The target is an Hpt domain-containing protein from Aeromonas.

Target sequence: GISWLTLFGDEEVARSMAREYLEANRQDGEDMMLALARQDTQALVETAHRIKGAARMVGQQALATEAAQLEAAARLKQLDRLDELGQTVQALMDAIRGEMELWLDE

Starting nanobody, with residues numbered sequentially along the chain: QVQLVESGGGLVQAGGSLRLSCAASRSSLIFYVMGWYRQAPGKQRELVADIDALGYIDYADSVKGRFTIARDNAKNTAYLQMNSLKPEDTAVYYCNAWHFAGPGSDLWGQGTQVTVSS

All structures and binding outcomes here come from computed models of the complex, and none is measured.

## Step 1: Position 101

Isoleucine in place of the binder's Ala101, in CDR3, ranks lower than the starting design. The alanine rests against the target's Glu20 and Tyr21, whereas the variant has no reliably placed complex to inspect. A branched side chain may be too bulky this close to the target's helix. The starting design remains the parent, the design on which the next change is made.

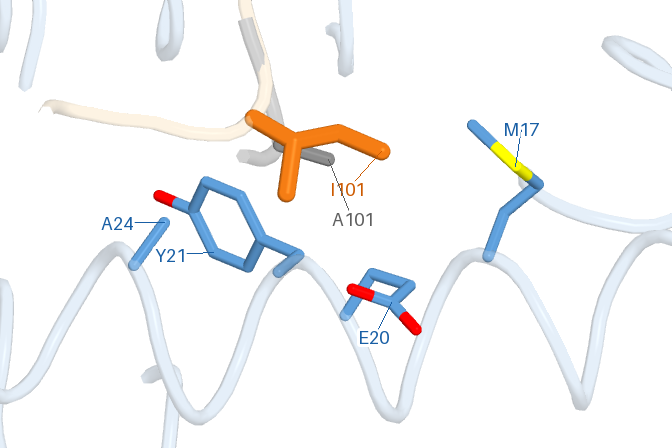
Isoleucine in place of Ala101 near the target's Met17, Glu20, Tyr21 and Ala24, with the old side chain gray, the new one orange and target residues blue. These views use one predicted model apiece and draw its polar contacts as dashes; only those that persist from model to model count as bonds in the text.

## Step 2: Position 54

With asparagine in place of Leu54, in CDR2, the nanobody is more likely to bind, by the model. Leucine lies against the target's Met57, which asparagine only grazes, and the binder's Pro103 also loses contact with the target's Ala24 and Gln27. These losses do not explain the gain, though a polar residue may suit a partly exposed loop position. Asn54 is carried forward.

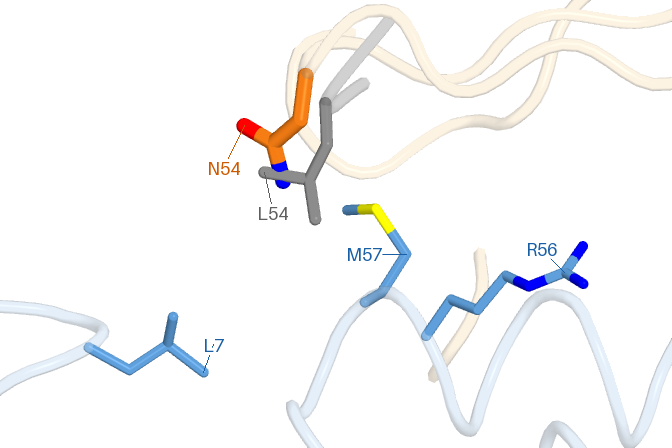
Asparagine in place of Leu54, with the target's Leu7, Arg56 and Met57.

## Step 3: Positions 100 and 101

Leucine in place of Phe100, together with serine in place of Ala101, ranks below the parent. The CDR3 phenylalanine spans a hydrophobic patch formed by the target's Phe8, Met17, Tyr21, Ala54, Met57 and Val58. The smaller leucine no longer reaches Phe8 or Val58, while serine keeps the target's Glu20 but lets go of Tyr21. Poorer filling of the patch is a plausible cause, but this step cannot separate the changes. Neither is kept.

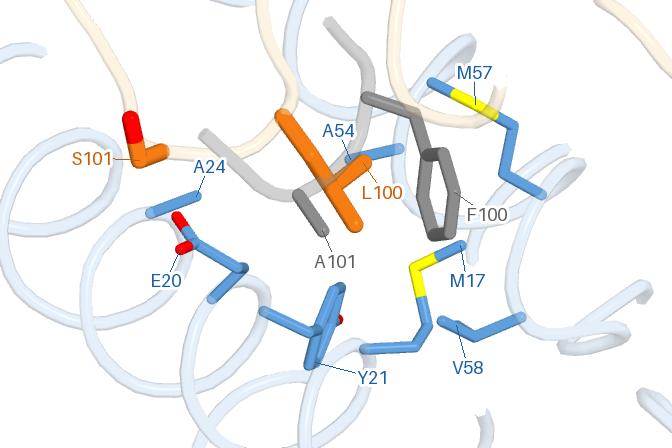
Leucine in place of Phe100 and serine in place of Ala101, with target residues including Met17, Tyr21, Met57 and Val58.

## Step 4: Position 101

Leucine in place of Ala101 makes the design less likely to bind, by the model. It retains the target's Glu20 and Tyr21 and adds Met17, but the binder's neighboring Phe100 loses the target's Phe8 and Met17. The larger side chain seems to gain its contact at the phenylalanine's expense. Ala101 stays.

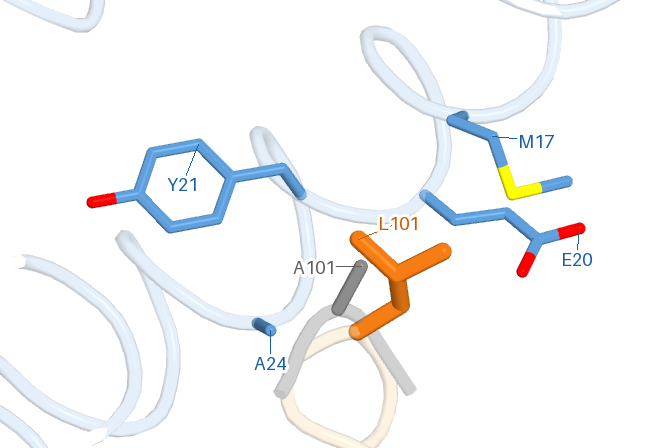
Leucine in place of Ala101, with the target's Met17, Glu20, Tyr21 and Ala24.

## Step 5: Position 101

The ranking falls a long way with glutamate in place of Ala101. Where alanine fits against the target's Glu20 and Tyr21, glutamate brings a negative charge close to that of Glu20. Other contacts shift too: the binder's His99 gains a hydrogen bond to Glu20, but its Phe100 loses the target's Phe8 and its Asp52 loses Met57. Repulsion probably compounds the cost of extra bulk, and the change is dropped.

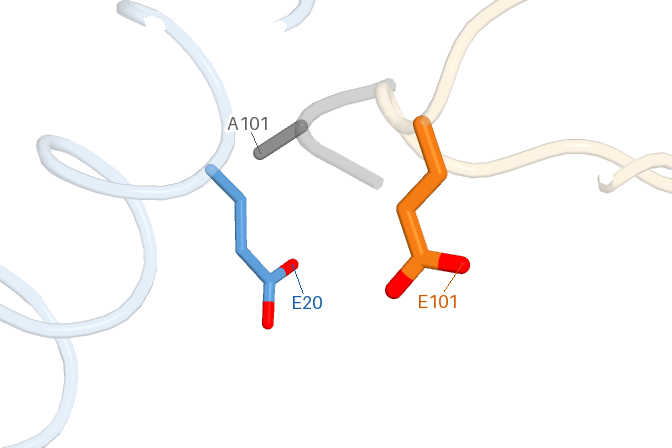
Glutamate in place of Ala101 beside the target's Glu20, with the old binder laid onto the new pose.

## Step 6: Position 58

Asparagine in place of Asp58, in CDR2, ranks far below the parent. The aspartate sits against the target's His49 and forms salt bridges with Lys52 and Arg56, and without it the model cannot place the binder confidently. Asparagine has nearly the same shape but no charge, which suggests that this basic patch needs the negative charge itself. Asp58 stays.

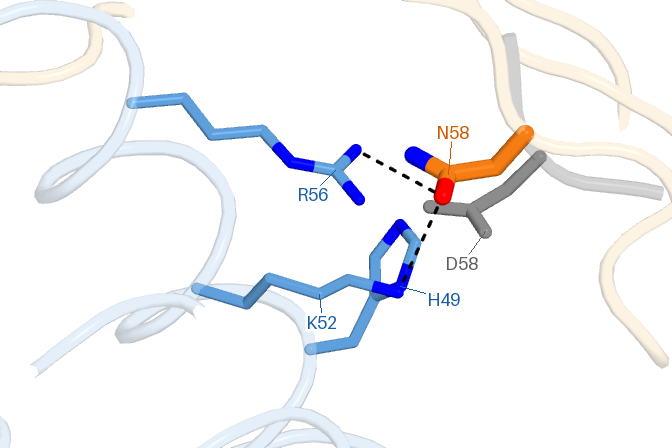
Asparagine in place of Asp58, with the target's His49, Lys52 and Arg56.

## Step 7: Position 101

Serine in place of Ala101, this time alone, ranks about level with the parent. It touches the target's Met17 and Glu20 instead of Glu20 and Tyr21, and nearby contacts rearrange with no net benefit. A small side chain appears to be tolerated here even when polar. This also points to the leucine at position 100 as the likely source of the loss in step 3. The parent is unchanged.

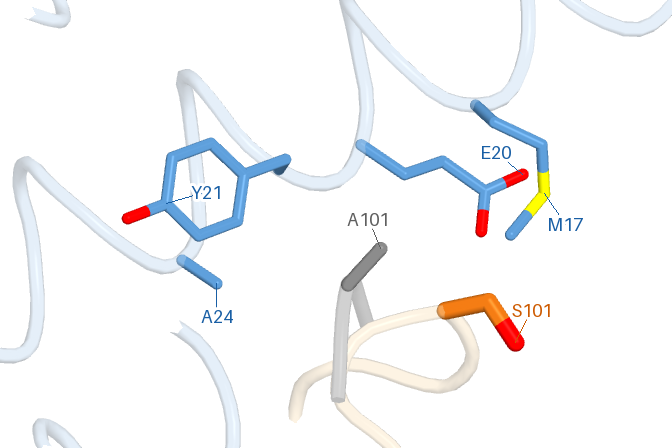
Serine in place of Ala101, with the target's Met17, Glu20, Tyr21 and Ala24.

## Step 8: Positions 52 and 56

With methionine in place of Asp52 and glutamine in place of Tyr56, the design is much less likely to bind, by the model. In the parent, these CDR2 residues lie against the target's Met57 and Arg56, respectively. The variant's pose is too uncertain to show what replaces those contacts. Losing a flat ring beside the arginine could matter, as could a longer side chain at 52. Both changes are discarded.

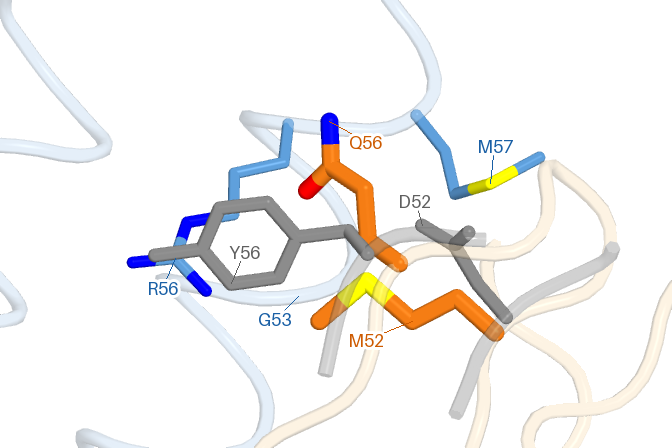
Methionine in place of Asp52 and glutamine in place of Tyr56, with the target's Gly53, Arg56 and Met57.

## Step 9: Positions 54 and 106

Tryptophan in place of Asn54 and glutamine in place of Asp106 together rank lower. Tryptophan restores close contact with the target's Met57, but the neutral glutamine in CDR3 gives up aspartate's salt bridge with the target's Arg50. The binder's framework Gln44 also loses the target's Gln42. Either change could be responsible, since step 2 already suggests that more hydrophobic contact at 54 need not help. The parent stands.

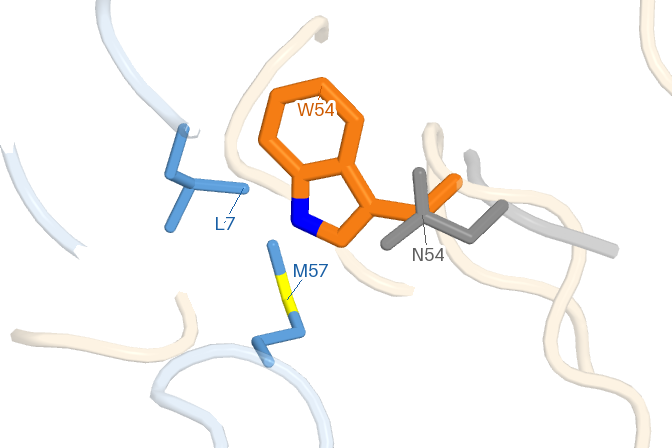
Tryptophan in place of Asn54, with the target's Leu7 and Met57.

## Step 10: Position 102

Leucine in place of Gly102, in CDR3, leaves the ranking essentially where it is. Glycine only brushes the target's Ala24, whereas leucine settles against Glu20, and the binder's Pro103 regains Ala24. There seems to be room for a large side chain here, unlike at 101, but the added contact earns nothing. Leucine is not adopted.

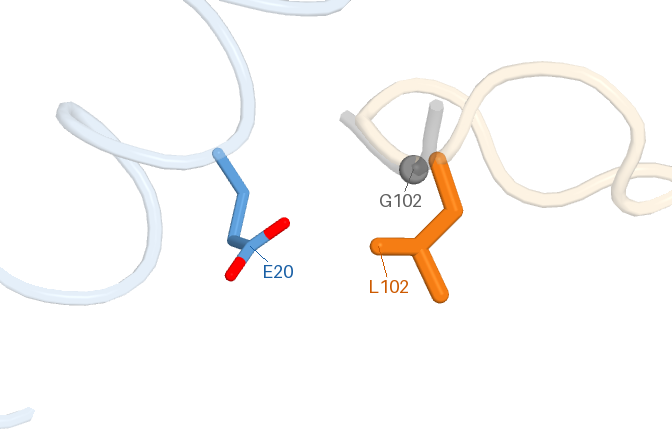
Leucine in place of Gly102, beside the target's Glu20.

## Step 11: Positions 58 and 101

The combination of valine in place of Asp58 and glycine in place of Ala101 ranks far lower. No dependable pose emerges. Valine cannot form salt bridges with the target's Lys52 and Arg56, and glycine lacks the methyl group that alanine offers near Glu20 and Tyr21. Given step 6, the missing charge could be enough, so little can be concluded about glycine. Neither change is kept.

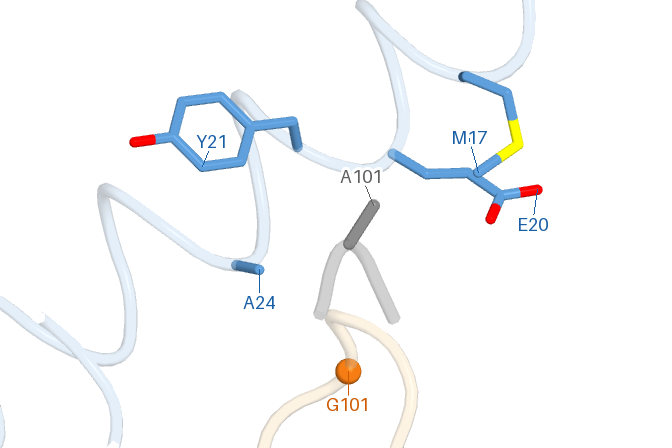
Glycine in place of Ala101 near the target's Met17, Glu20, Tyr21 and Ala24, with the variant laid onto the earlier design's pose.

## Step 12: Positions 56 and 102

Histidine in place of Tyr56, with tyrosine in place of Gly102, ranks higher than the parent. Histidine keeps an aromatic ring against the target's Arg56. The new tyrosine makes only glancing contact with the target's Glu20, Ala24 and Arg50, where glycine just brushes Ala24. Nearby, the binder's Pro103 gains Ala24 and its Ala101 loses the target's Tyr21. These modest shifts neither explain the gain nor assign it to one change. His56 and Tyr102 both enter the parent.

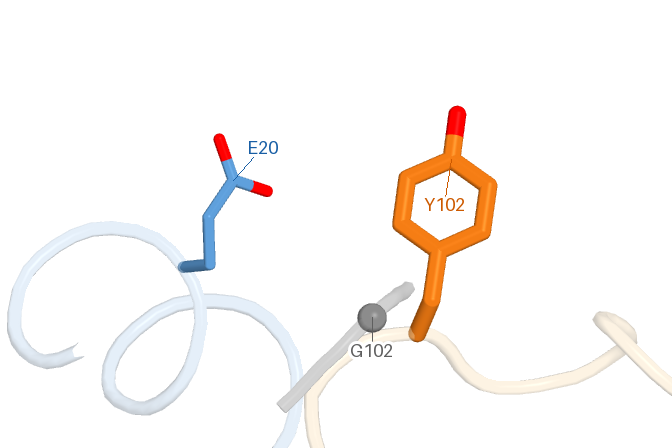
Tyrosine in place of Gly102, beside the target's Glu20.

## Step 13: Positions 50 and 103

By the model, binding becomes much less likely with glycine in place of Asp50 and leucine in place of Pro103. In the parent, the CDR2 aspartate hydrogen-bonds to the target's His49, and the CDR3 proline rests on Ala24 and Gln27. The variant cannot be positioned with confidence. Glycine removes the hydrogen-bonding side chain and leucine removes proline's backbone constraint, so either might unsettle the complex. The pair is dropped.

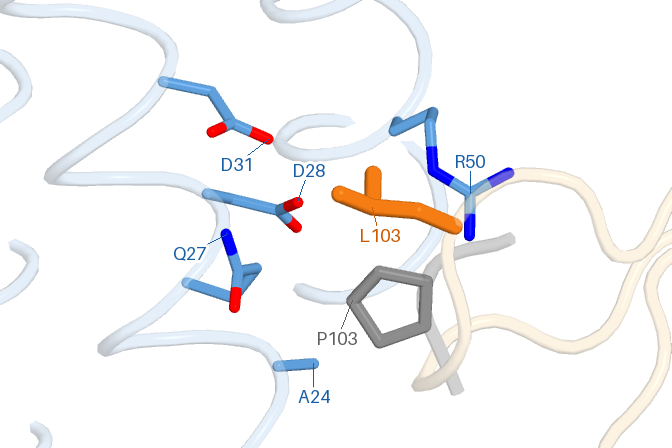
Leucine in place of Pro103, with the target's Ala24, Gln27, Asp28, Asp31 and Arg50.

## Step 14: Positions 52 and 54

Asparagine in place of Asp52, paired with glycine in place of Asn54, ranks well below the parent, by a large margin. The parent's Asp52 lies against the target's Met57 and its Asn54 is barely in contact with it, while the variant yields no trustworthy pose. Such limited contacts do not account for so large a drop, and an effect on the shape of CDR2 is one possibility. The parent keeps both residues.

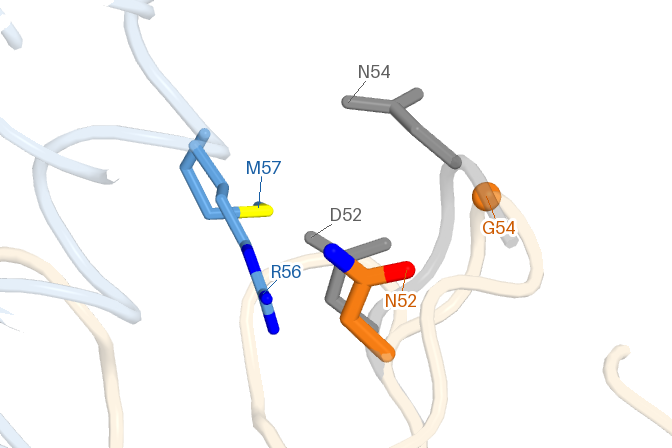
Asparagine in place of Asp52 and glycine in place of Asn54, with the target's Arg56 and Met57.

## Step 15: Position 58

Arginine in place of Asp58 leaves the design far less likely to bind, by the model. The predicted placement is again unreliable. A long, positive side chain replaces the short, negative one that pairs with the target's Lys52 and Arg56, presumably turning attraction into repulsion. Asp58 is retained.

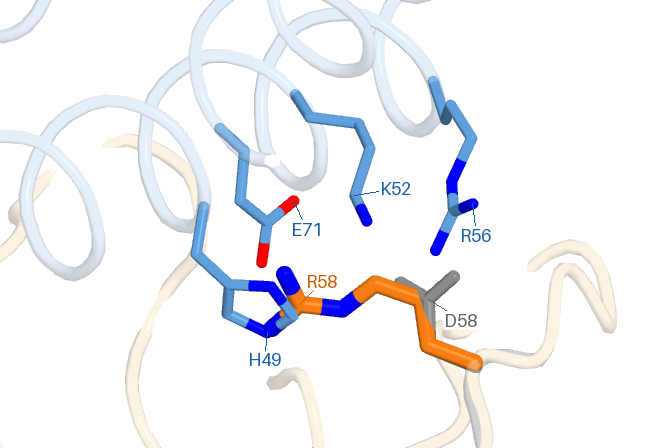
Arginine in place of Asp58 near the target's His49, Lys52, Arg56 and Glu71, with the variant laid onto the earlier design's pose.

## Step 16: Positions 56 and 58

Glutamine in place of His56 and glutamate in place of Asp58 send the design far down the ranking. Glutamine makes only faint contact with the target's Arg56, against which histidine sits closely. Glutamate preserves the salt bridges with the target's Lys52 and Arg56, but loses His49 and comes near the negatively charged Glu71. Keeping the charge is therefore not enough in this variant. The extra length at 58, the missing ring at 56, or both may be to blame, and neither change is kept.

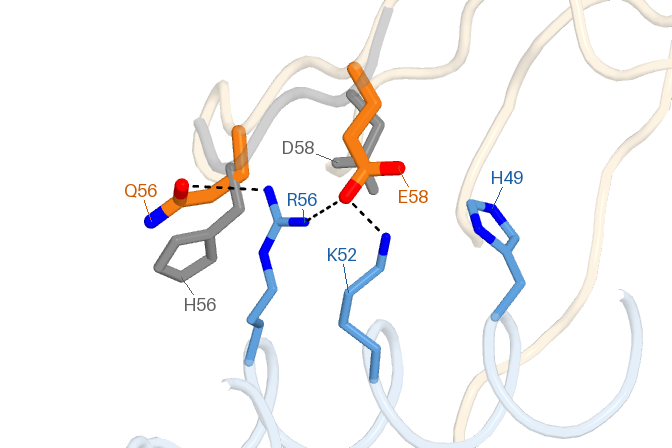
Glutamate in place of Asp58 and glutamine in place of His56, with the target's His49, Lys52 and Arg56.

## Step 17: Position 103

With tyrosine in place of Pro103, the design ranks higher. Tyrosine keeps proline's contacts with the target's Ala24 and Gln27 and extends to Asp31, with which it forms a hydrogen bond. A ring tipped with a hydroxyl seems well suited to covering this stretch of helix and pairing with the acid beyond. The binder's Ala101 also gains the target's Met17 and Tyr21, and its framework Arg45 forms a salt bridge with the target's Glu46. Tyr103 is carried forward.

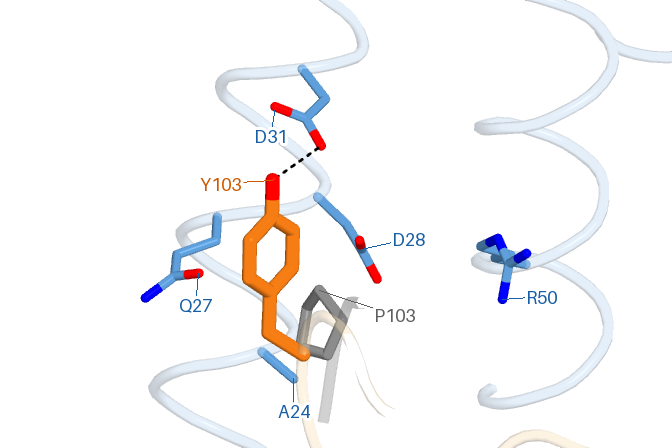
Tyrosine in place of Pro103, with the target's Ala24, Gln27, Asp28, Asp31 and Arg50.

## Step 18: Position 106

Alanine in place of Asp106 is about as likely to bind as the parent, by the model. The salt bridge with the target's Arg50 disappears, and alanine finds no lasting contact. That bridge thus seems dispensable here. The result casts suspicion on the tryptophan in step 9, although that step has a different parent and a different residue at 106. With nothing gained, Asp106 stays.

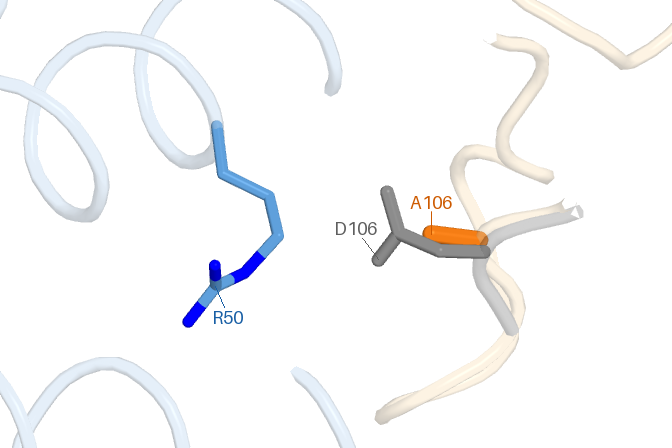
Alanine in place of Asp106, with the target's Arg50.

## Step 19: Positions 102 and 103

Serine in place of Tyr102 and glycine in place of Tyr103 together rank lower. Serine only skims the target's Glu20, on which Tyr102 now rests, and Ala24. Glycine keeps a trace of contact with Ala24 but loses the target's Gln27 and the hydrogen bond to Asp31. The binder's Ala101 also slips off the target's Met17. The drop is consistent with the value of Tyr103 in step 17, though serine may contribute. Both tyrosines stay.

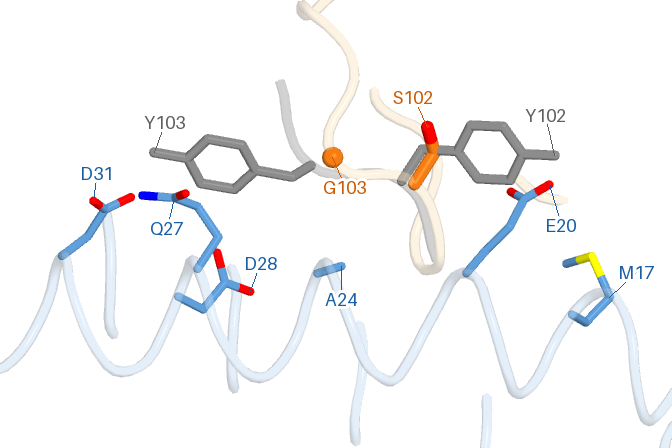
Serine in place of Tyr102 and glycine in place of Tyr103, with target residues including Glu20, Ala24, Gln27 and Asp31.

## The resulting design

The best design is the one from step 17, which differs from the start by Asn54, His56, Tyr102 and Tyr103. It ranks far higher than the starting nanobody, and its interface is predicted with confidence.

Final sequence: QVQLVESGGGLVQAGGSLRLSCAASRSSLIFYVMGWYRQAPGKQRELVADIDANGHIDYADSVKGRFTIARDNAKNTAYLQMNSLKPEDTAVYYCNAWHFAYYGSDLWGQGTQVTVSS

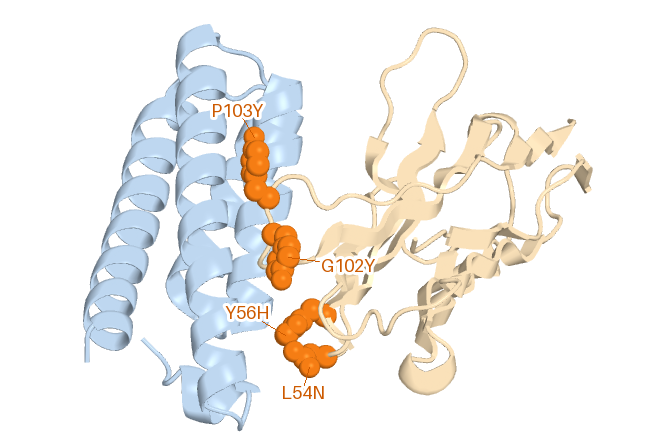
The whole final complex, with the target pale blue, the binder pale orange and the side chains that differ from the start shown as orange spheres.

## What this target wants

The predictions favor a large aromatic side chain at binder position 100, filling the target's hydrophobic patch of Phe8, Met17, Tyr21, Ala54, Met57 and Val58. Position 101 does best when small: alanine or serine fits, while isoleucine, leucine and especially glutamate, next to the target's Glu20, rank lower. Position 102 accepts larger residues. At 103, tyrosine is favored, lying along the target's Ala24 and Gln27 and hydrogen-bonding to Asp31.

In CDR2, the clearest predicted preference is aspartate at 58, facing the target's His49, Lys52 and Arg56. Avoid neutralizing or reversing that charge, and treat the longer glutamate with caution. Polar asparagine is favored over leucine at 54. A ring at 56 against the target's Arg56, along with the binder's Asp50 and Asp52, is worth preserving, though the evidence for these comes only from paired changes.

The binder's Phe31, Trp98 and His99 and its framework Gln44 and Arg45 also meet the target, but their preferences are untested. The salt bridge from the binder's Asp106 to the target's Arg50 appears optional. Overall, the predictions favor protecting the fit of the binder's Phe100 and the charge of its Asp58, and avoiding added bulk that gains contact by disturbing them.